# A nanobody against a phage crossover junction endodeoxyribonuclease

A glutamine on one helix of the target stands out in this site: six side chains of the starting nanobody gather around it. The target is a crossover junction endodeoxyribonuclease from an unclassified Caudoviricetes phage. All structures and effects on binding described here come from computation, not experiment.

Target sequence: MTIEFTVPYPVRKSAWTKRYGFNAYWAGKKPCVRAADARDLEALVRLCLRQQGIPVRLFEKPVTISFWHNTRMDIDNHAAIEKMTVDAIKGWLLRNDDRRHYREKHSFFHDENYMRVVISDEA

Starting nanobody: EVQLQASGGGLVQAGGSLRLSCAASRSISEILAMGWYRQAPGKQRELVASIFQNGLTFYPDSVKGRFAISRDNAENTVYLQMNSLKPEDTAVYYCNTYVNVTEEFWGQGTQVTVSS

Predicted structure:
């Protein structure tokens, strides 16, 4: 089974990287601000699942999750965004994010005005 | 709070077209996402089109290529152009908005009936 969805960037894409980029995530934010940012990104991901007609259906086999980004950040600086995205899909597409359920992560660049997310249990 | 007024429904022959309108009470340029849903009797409400603030759109396979969502920020209105209508498109159509990721508002429904 393969599920794909997209997460739109805000009109000003710099707001995305300033709020969710790896350096912003660790840049001495107060714990309440960091928690609010995580909740907002997770809520956005769940909104995208709903607005793209993705049914609640847990994968029964271990998954690979692939991400495509279009930001100026180095690829590894998307780790916080990817973590919050996986947290958002727990209970919707993914039973849990431990090594028994989530085996591989791949990160890429693309040129589209959104983050692309593909979840697959097909080897 | 956003008030939504949906209109443009009616009776149409199979193969015909309709354009639905959803007028918002405030600027839609600031609204995160807008969508159209439909509900036929005895069925669950289903998404038929969505559009995000940055212009990204989505359609389920059942309507893709036949329906088109668009927005007019100057008129504060979102449209659903429905072409090549089929009897299975018969439903009450609803528009909604997400002002942000947590605040969702719904319009009243408009009936679309497609006769064979």
């Amino acid at each position: 089974m393969t599920i794909e969805f997209t997460v739109p960037y805000p009109v000003r894409k710099s707001a995305w990287t300033k709020r969710y980029g790896f350096n912003a995530y660790w840049a001495g934010k107060k714990p309440c601000v960091r928690a609010a940012d995580a909740r907002d990104l997770e809520a956005l991901v769940r909104l995208c699942l709903r607005q793209q007609g993705i049914p609640v259906r847990l994968f029964e086999k271990p998954v690979t999750i692939s991400f495509w980004h279009n930001t100026r950040m180095d690829i590894d600086n998307h780790a916080a965004i990817e973590k919050m995205t996986v947290d958002a899909i727990k209970g919707w597409l993914l039973r849990n994010d431990d090594r028994r359920h989530y085996r591989e992560k791949h990160s890429f660049f693309h040129d589209e005005n959104y983050m692309r997310v593909v979840i697959s249990d097909e080897a | 709070e956003v008030q939504l007024q949906a209109s443009g429904g009616g009776l149409v022959q199979a193969g015909g077209s309709l354009r639905l309108s959803c007028a918002a009470s405030r600027s839609i340029s600031e609204i995160l996402a807008m969508g159209w849903y439909r509900q036929a009797p005895g069925k669950q409400r289903e998404l038929v089109a969505s559009i995000f603030q940055n212009g990204l759109t989505f359609y389920p396979d059942s309507v893709k290529g036949r329906f088109a969502i668009s927005r007019d920020n100057a008129e504060n209105t979102v449209y659903l152009q429905m072409n090549s209508l089929k009897p299975e498109d018969t439903a009450v159509y609803y528009c909604n908005t997400y002002v942000n990721v947590t605040e969702e508002f719904w319009g009243q429904g408009t009936q679309v009936t497609v006769s064979s």

Numbering is sequential along each chain, with no antibody scheme applied. The glutamine is target Gln51, which shares its helix with Asp40, Ala43, Leu44, Leu47, Cys48 and Arg50. The binder's CDR3 lies along this helix, while CDR2 reaches across to target Pro8 and Tyr114. Each variant is compared with the template, the best design so far.

## Variant 1

S50Y + Y98T brings a large predicted loss. In the template, binder Ser50 hydrogen-bonds to the backbone of target Gln51, and binder Tyr98 lies against target Leu47, Arg50 and Gln51. The variant has no reliable pose, so neither mutation can be singled out.

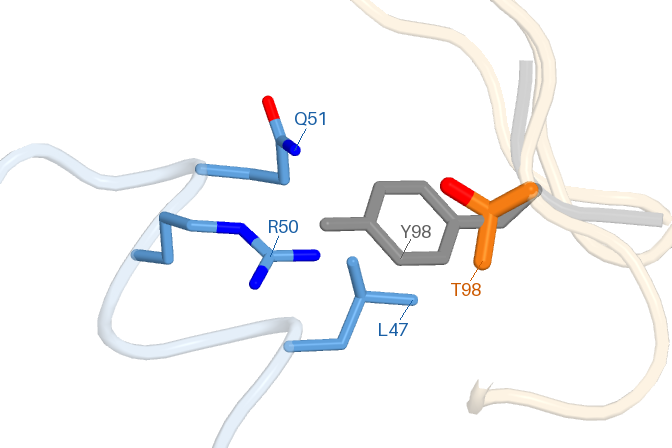
Y98T beside target Leu47, Arg50 and Gln51, with the old side chain gray, the new one orange and target residues blue. Here and below, any dashes link polar atoms that lie close in one sampled model; the discussion ignores those that don't recur across predictions.

## Variant 2

With S50R + L56F, predicted binding is reduced. Binder Phe56 touches target Pro8 and Tyr114, as leucine did. The new arginine hydrogen-bonds to target Gln51, but serine's backbone bond is gone, and binder Leu32 and Phe52 lose contacts with the helix. The long side chain may be crowding its neighbors.

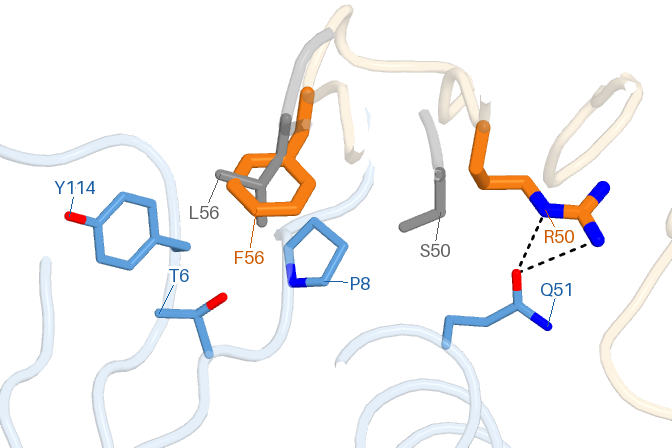
L56F and S50R with target Thr6, Pro8, Gln51 and Tyr114.

## Variant 3

G35S + S50Y is far less likely to bind, by the model, and yields no dependable pose. Binder Gly35 only grazes target Gln51, while Ser50 bonds to its backbone. All three variants that enlarge Ser50 have fared worse, which suggests limited room, though each carries a second mutation.

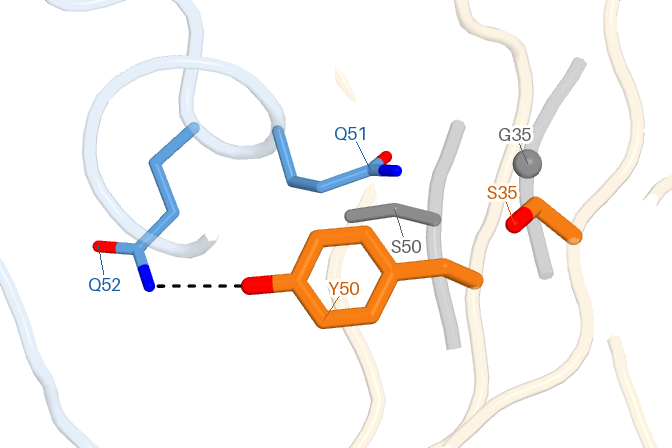
S50Y and G35S near target Gln51 and Gln52.

## Variant 4

Predicted affinity increases with T102Y. Binder Thr102 in CDR3 has no consistent target contact, whereas tyrosine hydrogen-bonds to target Asp40 and rests against Asp40 and Ala43. It probably helps by combining reach, a flat ring and a hydroxyl suited to a carboxylate. This variant becomes the template.

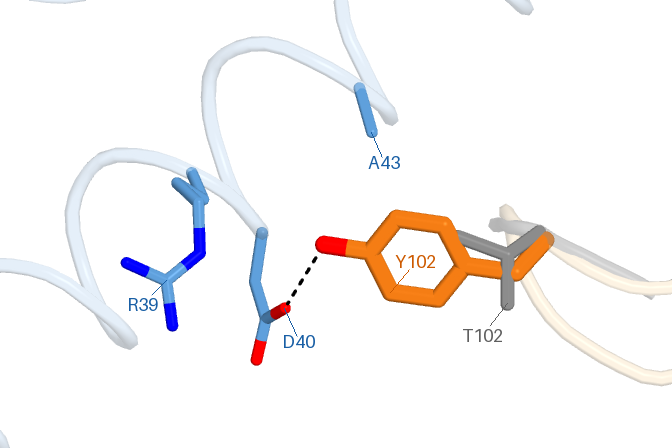
T102Y with target Arg39, Asp40 and Ala43.

## Variant 5

L56W + Y98F leaves predicted binding essentially unchanged. Binder Trp56 adds target Thr6 and Gln52 to leucine's partners, Pro8 and Tyr114, and binder Phe98 keeps tyrosine's packing on target Leu47 and Gln51. Binder Glu104 also picks up a salt bridge to target Arg50. The extra contacts bring no net gain, and the template stays.

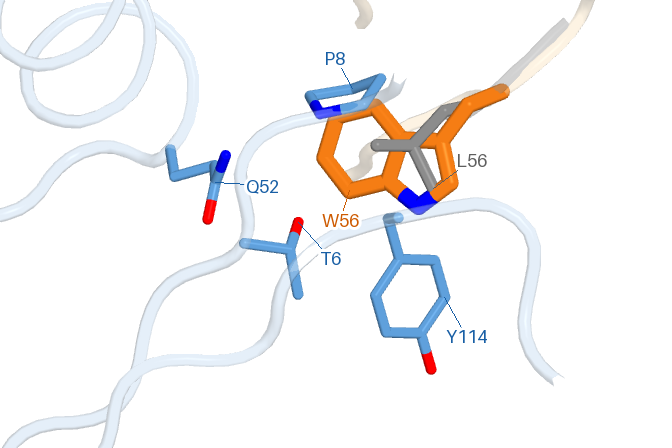
L56W with target Thr6, Pro8, Gln52 and Tyr114.

## Variant 6

V101Y is predicted to be damaging. Binder Val101 sits on target Ala43 and Leu44; tyrosine keeps both contacts and extends to Asp40. The contacts alone do not explain the loss, but this small nonpolar patch may suit a compact side chain better.

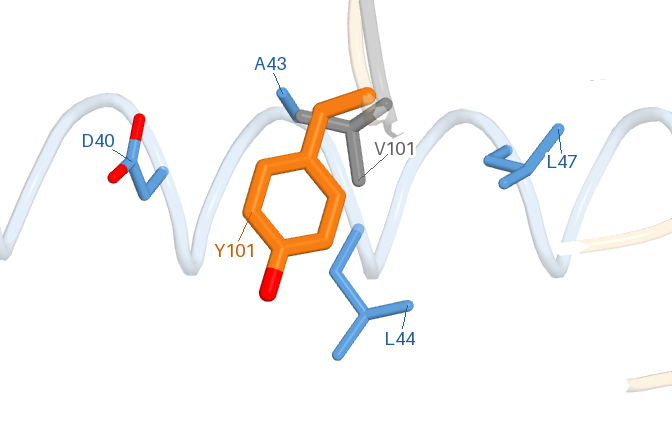
V101Y with target Asp40, Ala43, Leu44 and Leu47.

## Variant 7

For S50K + F52D, predicted affinity decreases sharply. No trustworthy pose emerges, but in the template binder Phe52 covers target Pro8, Cys48 and Gln51, next to Ser50. Two charges would plausibly be costly to bury here, and lysine again enlarges the serine position.

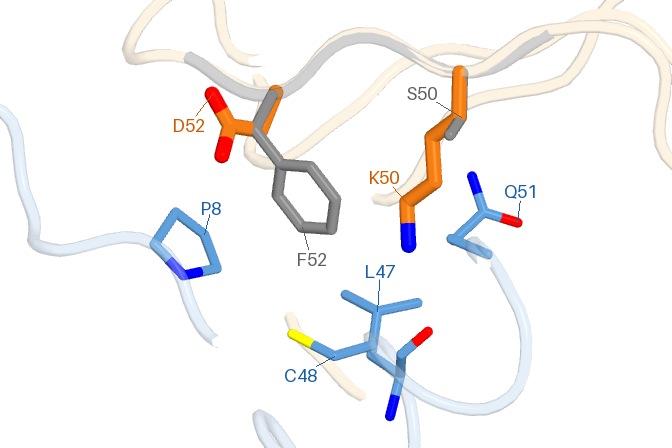
F52D and S50K, laid onto the earlier design's pose, with target Pro8, Leu47, Cys48 and Gln51.

## Variant 8

L32S + Y98R also produces a large predicted loss. Binder Leu32 and Tyr98 both normally pack against target Leu47. Stripping that nonpolar cover while bringing a positive charge near target Arg50 could be responsible, but the pose is too uncertain to tell.

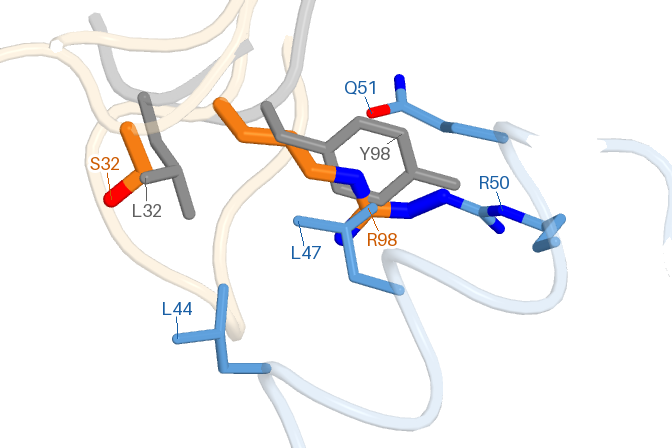
Y98R and L32S with target Leu44, Leu47, Arg50 and Gln51.

## Variant 9

Y102D reduces predicted binding. Binder Asp102 holds no stable contact, giving up tyrosine's hydrogen bond to target Asp40 and its packing on Ala43. Aspartate is probably too short, and it carries the same charge as Asp40.

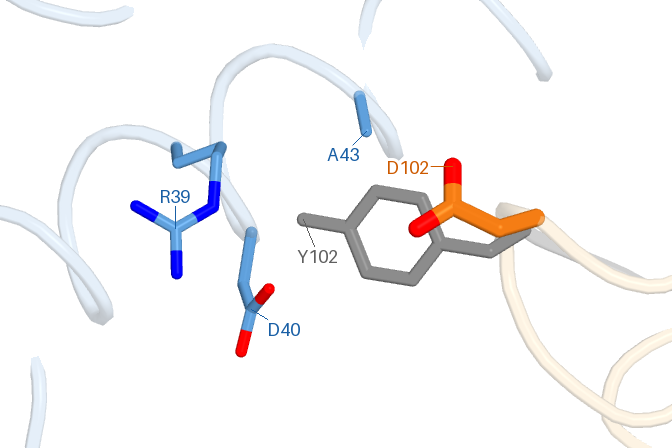
Y102D with target Arg39, Asp40 and Ala43.

## Variant 10

Y98Q + Y102I is less likely to bind, by the model. Binder Ile102 makes none of tyrosine's contacts, suggesting that hydrophobicity alone is insufficient there. Binder Gln98 stays on target Leu47 and bonds to Arg50, but leaves Gln51. Despite a couple of new contacts elsewhere, binder Tyr37, Ser50 and Phe52 also lose interactions with target Gln51.

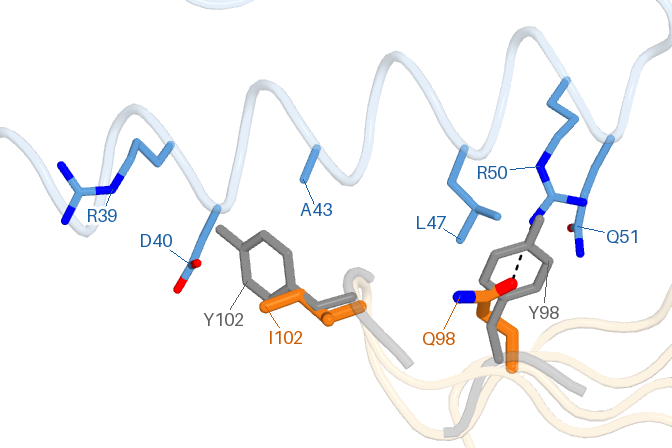
Y98Q and Y102I with target Asp40, Ala43, Leu47, Arg50 and Gln51.

## Variant 11

Y98H + V101H comes out as a predicted loss. Binder His98 keeps its place on target Leu47 and gains hydrogen bonds to Arg50 and Gln51, while binder His101 adds target Asp40 to valine's contacts. These additions do not account for the result, although His101 echoes V101Y in placing a polar ring on Ala43 and Leu44.

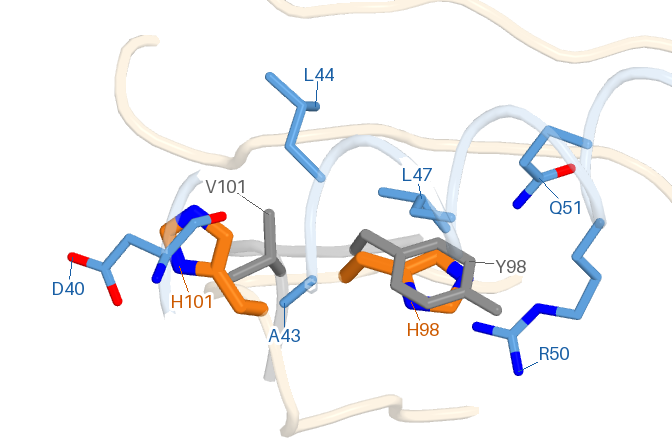
V101H and Y98H with target Asp40, Ala43, Leu44, Leu47, Arg50 and Gln51.

## Variant 12

Predicted affinity decreases with F52T. Binder Thr52 retains target Pro8 but no longer reaches Cys48 or Gln51, and binder Tyr37 loses its hydrogen bond to Gln51. The phenylalanine ring appears to bridge the target's strand and helix, a gap too wide for threonine.

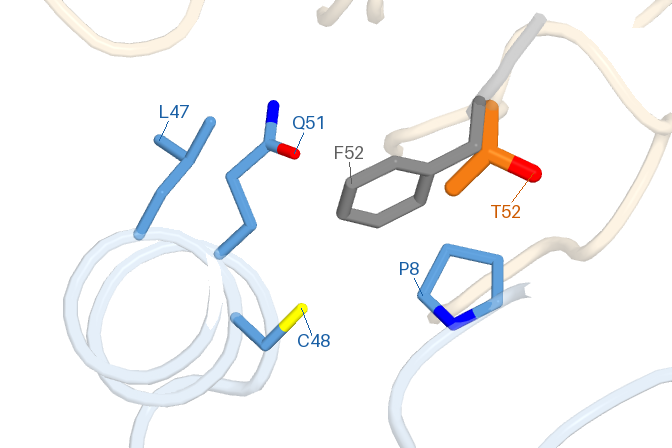
F52T with target Pro8, Leu47, Cys48 and Gln51.

## Variant 13

G35H is predicted to be damaging. Binder His35 presses against target Gln51, which glycine hardly touched, but binder Ser50, Phe52 and Tyr98 each lose an interaction with that glutamine. The absence of a side chain at Gly35 seems to leave the space Gln51 needs.

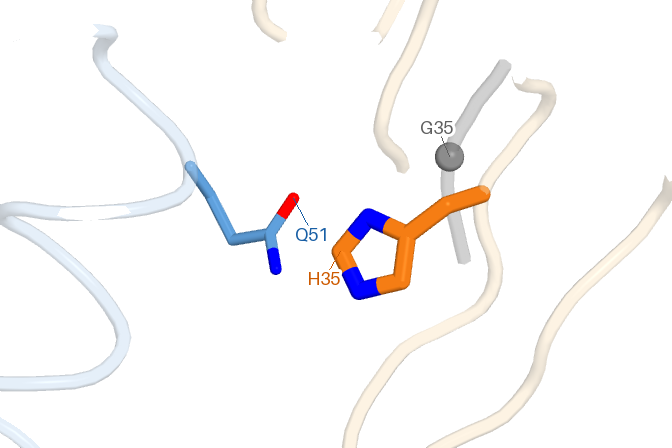
G35H beside target Gln51.

## Variant 14

Y98N is predicted to be tolerated, with no clear change. Binder Asn98 keeps target Leu47 but drops the packing on Gln51, and binder Tyr37 loses its bond to Gln51. A ring thus appears dispensable here, which points toward the accompanying mutations in the earlier losses involving Tyr98, without proving it. The template keeps its tyrosine.

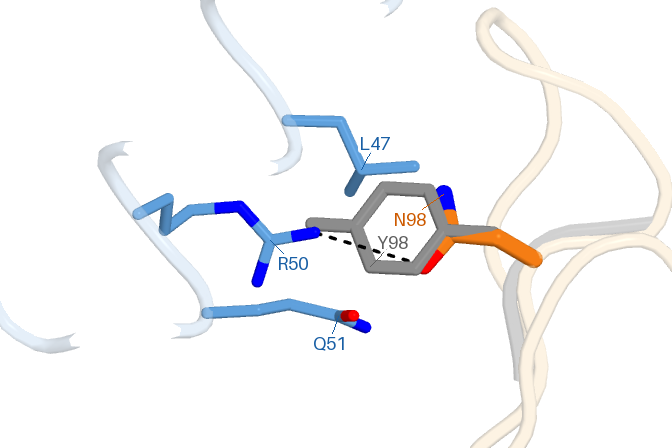
Y98N with target Leu47, Arg50 and Gln51.

## Variant 15

With A33T + M34Y, predicted binding is improved. Binder Ala33 has no steady partner, but threonine packs against target Leu47 and Gln51 and hydrogen-bonds to the latter. Binder Asn96 gains a bond to Gln51 too. Binder Tyr34, like methionine, only brushes the glutamine. The contacts point to Thr33, whose methyl and hydroxyl suit this mixed surface, but Tyr34 could act indirectly. Both mutations enter the template.

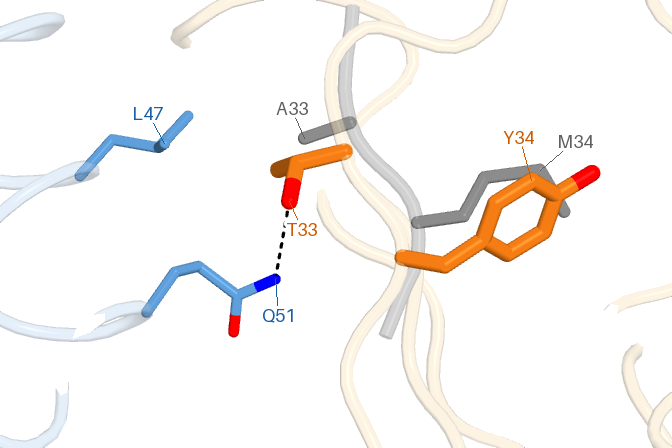
A33T and M34Y with target Leu47 and Gln51.

## Variant 16

E30D makes no appreciable difference to predicted affinity. Neither acid engages the target consistently from this CDR1 position, so shortening it probably matters little. The template retains Glu30.

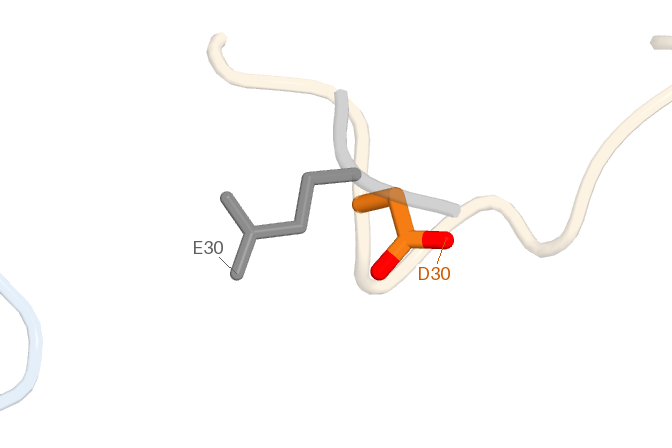
E30D, with no target residue close enough to be drawn.

## Variant 17

L32Y + V101P gives a predicted gain. In the current template, binder Leu32 only skims target Leu44 and Leu47. Tyrosine packs against both, reaches Pro8 and Cys48, and hydrogen-bonds to the Pro8 backbone. Binder Pro101 keeps valine's contacts with target Ala43 and Leu44 and may stiffen CDR3. Binder Gln53 gains a bond to the backbone of target Tyr9, while a few packing contacts elsewhere lapse. Tyr32 shows the larger change, but the two mutations are not tested apart. Both are kept.

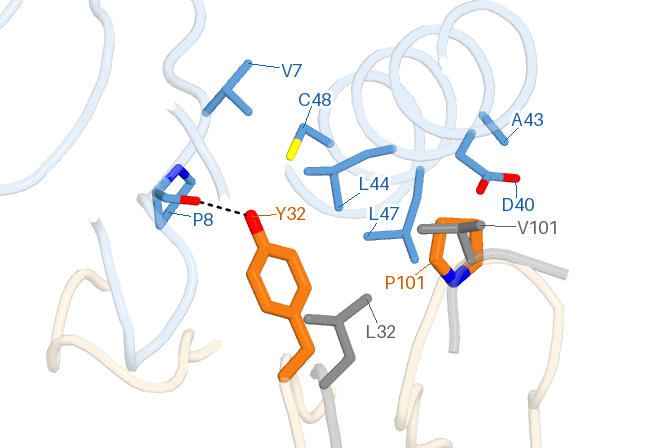
L32Y and V101P with target Pro8, Ala43, Leu44, Leu47 and Cys48.

## The resulting design

Variant 17 is the best design overall, carrying L32Y + A33T + M34Y + V101P + T102Y. Its predicted binding is greatly improved over the start, and its interface is modelled with confidence.

Final sequence: EVQLQASGGGLVQAGGSLRLSCAASRSISEIYTYGWYRQAPGKQRELVASIFQNGLTFYPDSVKGRFAISRDNAENTVYLQMNSLKPEDTAVYYCNTYVNPYEEFWGQGTQVTVSS

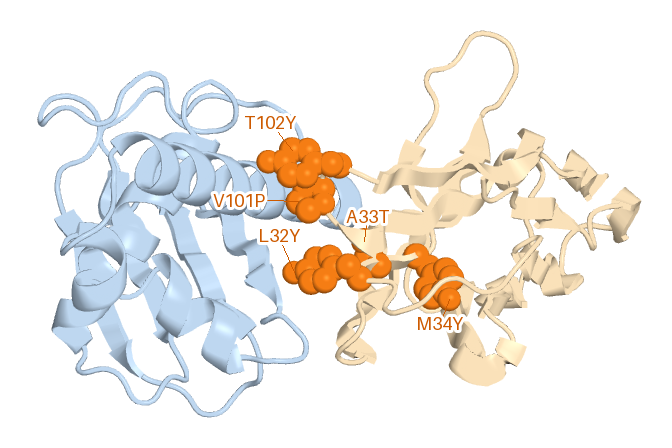
The whole final complex, with the target pale blue, the binder pale orange and side chains that differ from the start as orange spheres.

## What this target wants

The predictions favor a binder that surrounds target Gln51 with neutral hydrogen-bonding groups, here Thr33, Tyr37, Ser50 and Asn96, while keeping binder positions 35 and 50 small. They favor aromatic rings across target Pro8 and the helix, supplied by binder Phe52 and probably Tyr32. Along the helix, they prefer a compact nonpolar residue at binder position 101, over target Ala43 and Leu44, and a tyrosine at 102 to reach target Asp40.

Binder positions 30, 56 and 98 appear more permissive, although every tolerated residue at 98 still touches target Leu47. The changes to avoid, by the model, are bulk or charge crowding target Gln51, large polar rings at binder position 101, and removal of the ring at 52 or 102. An added contact is no guarantee of a predicted gain, especially if it displaces those already holding the glutamine.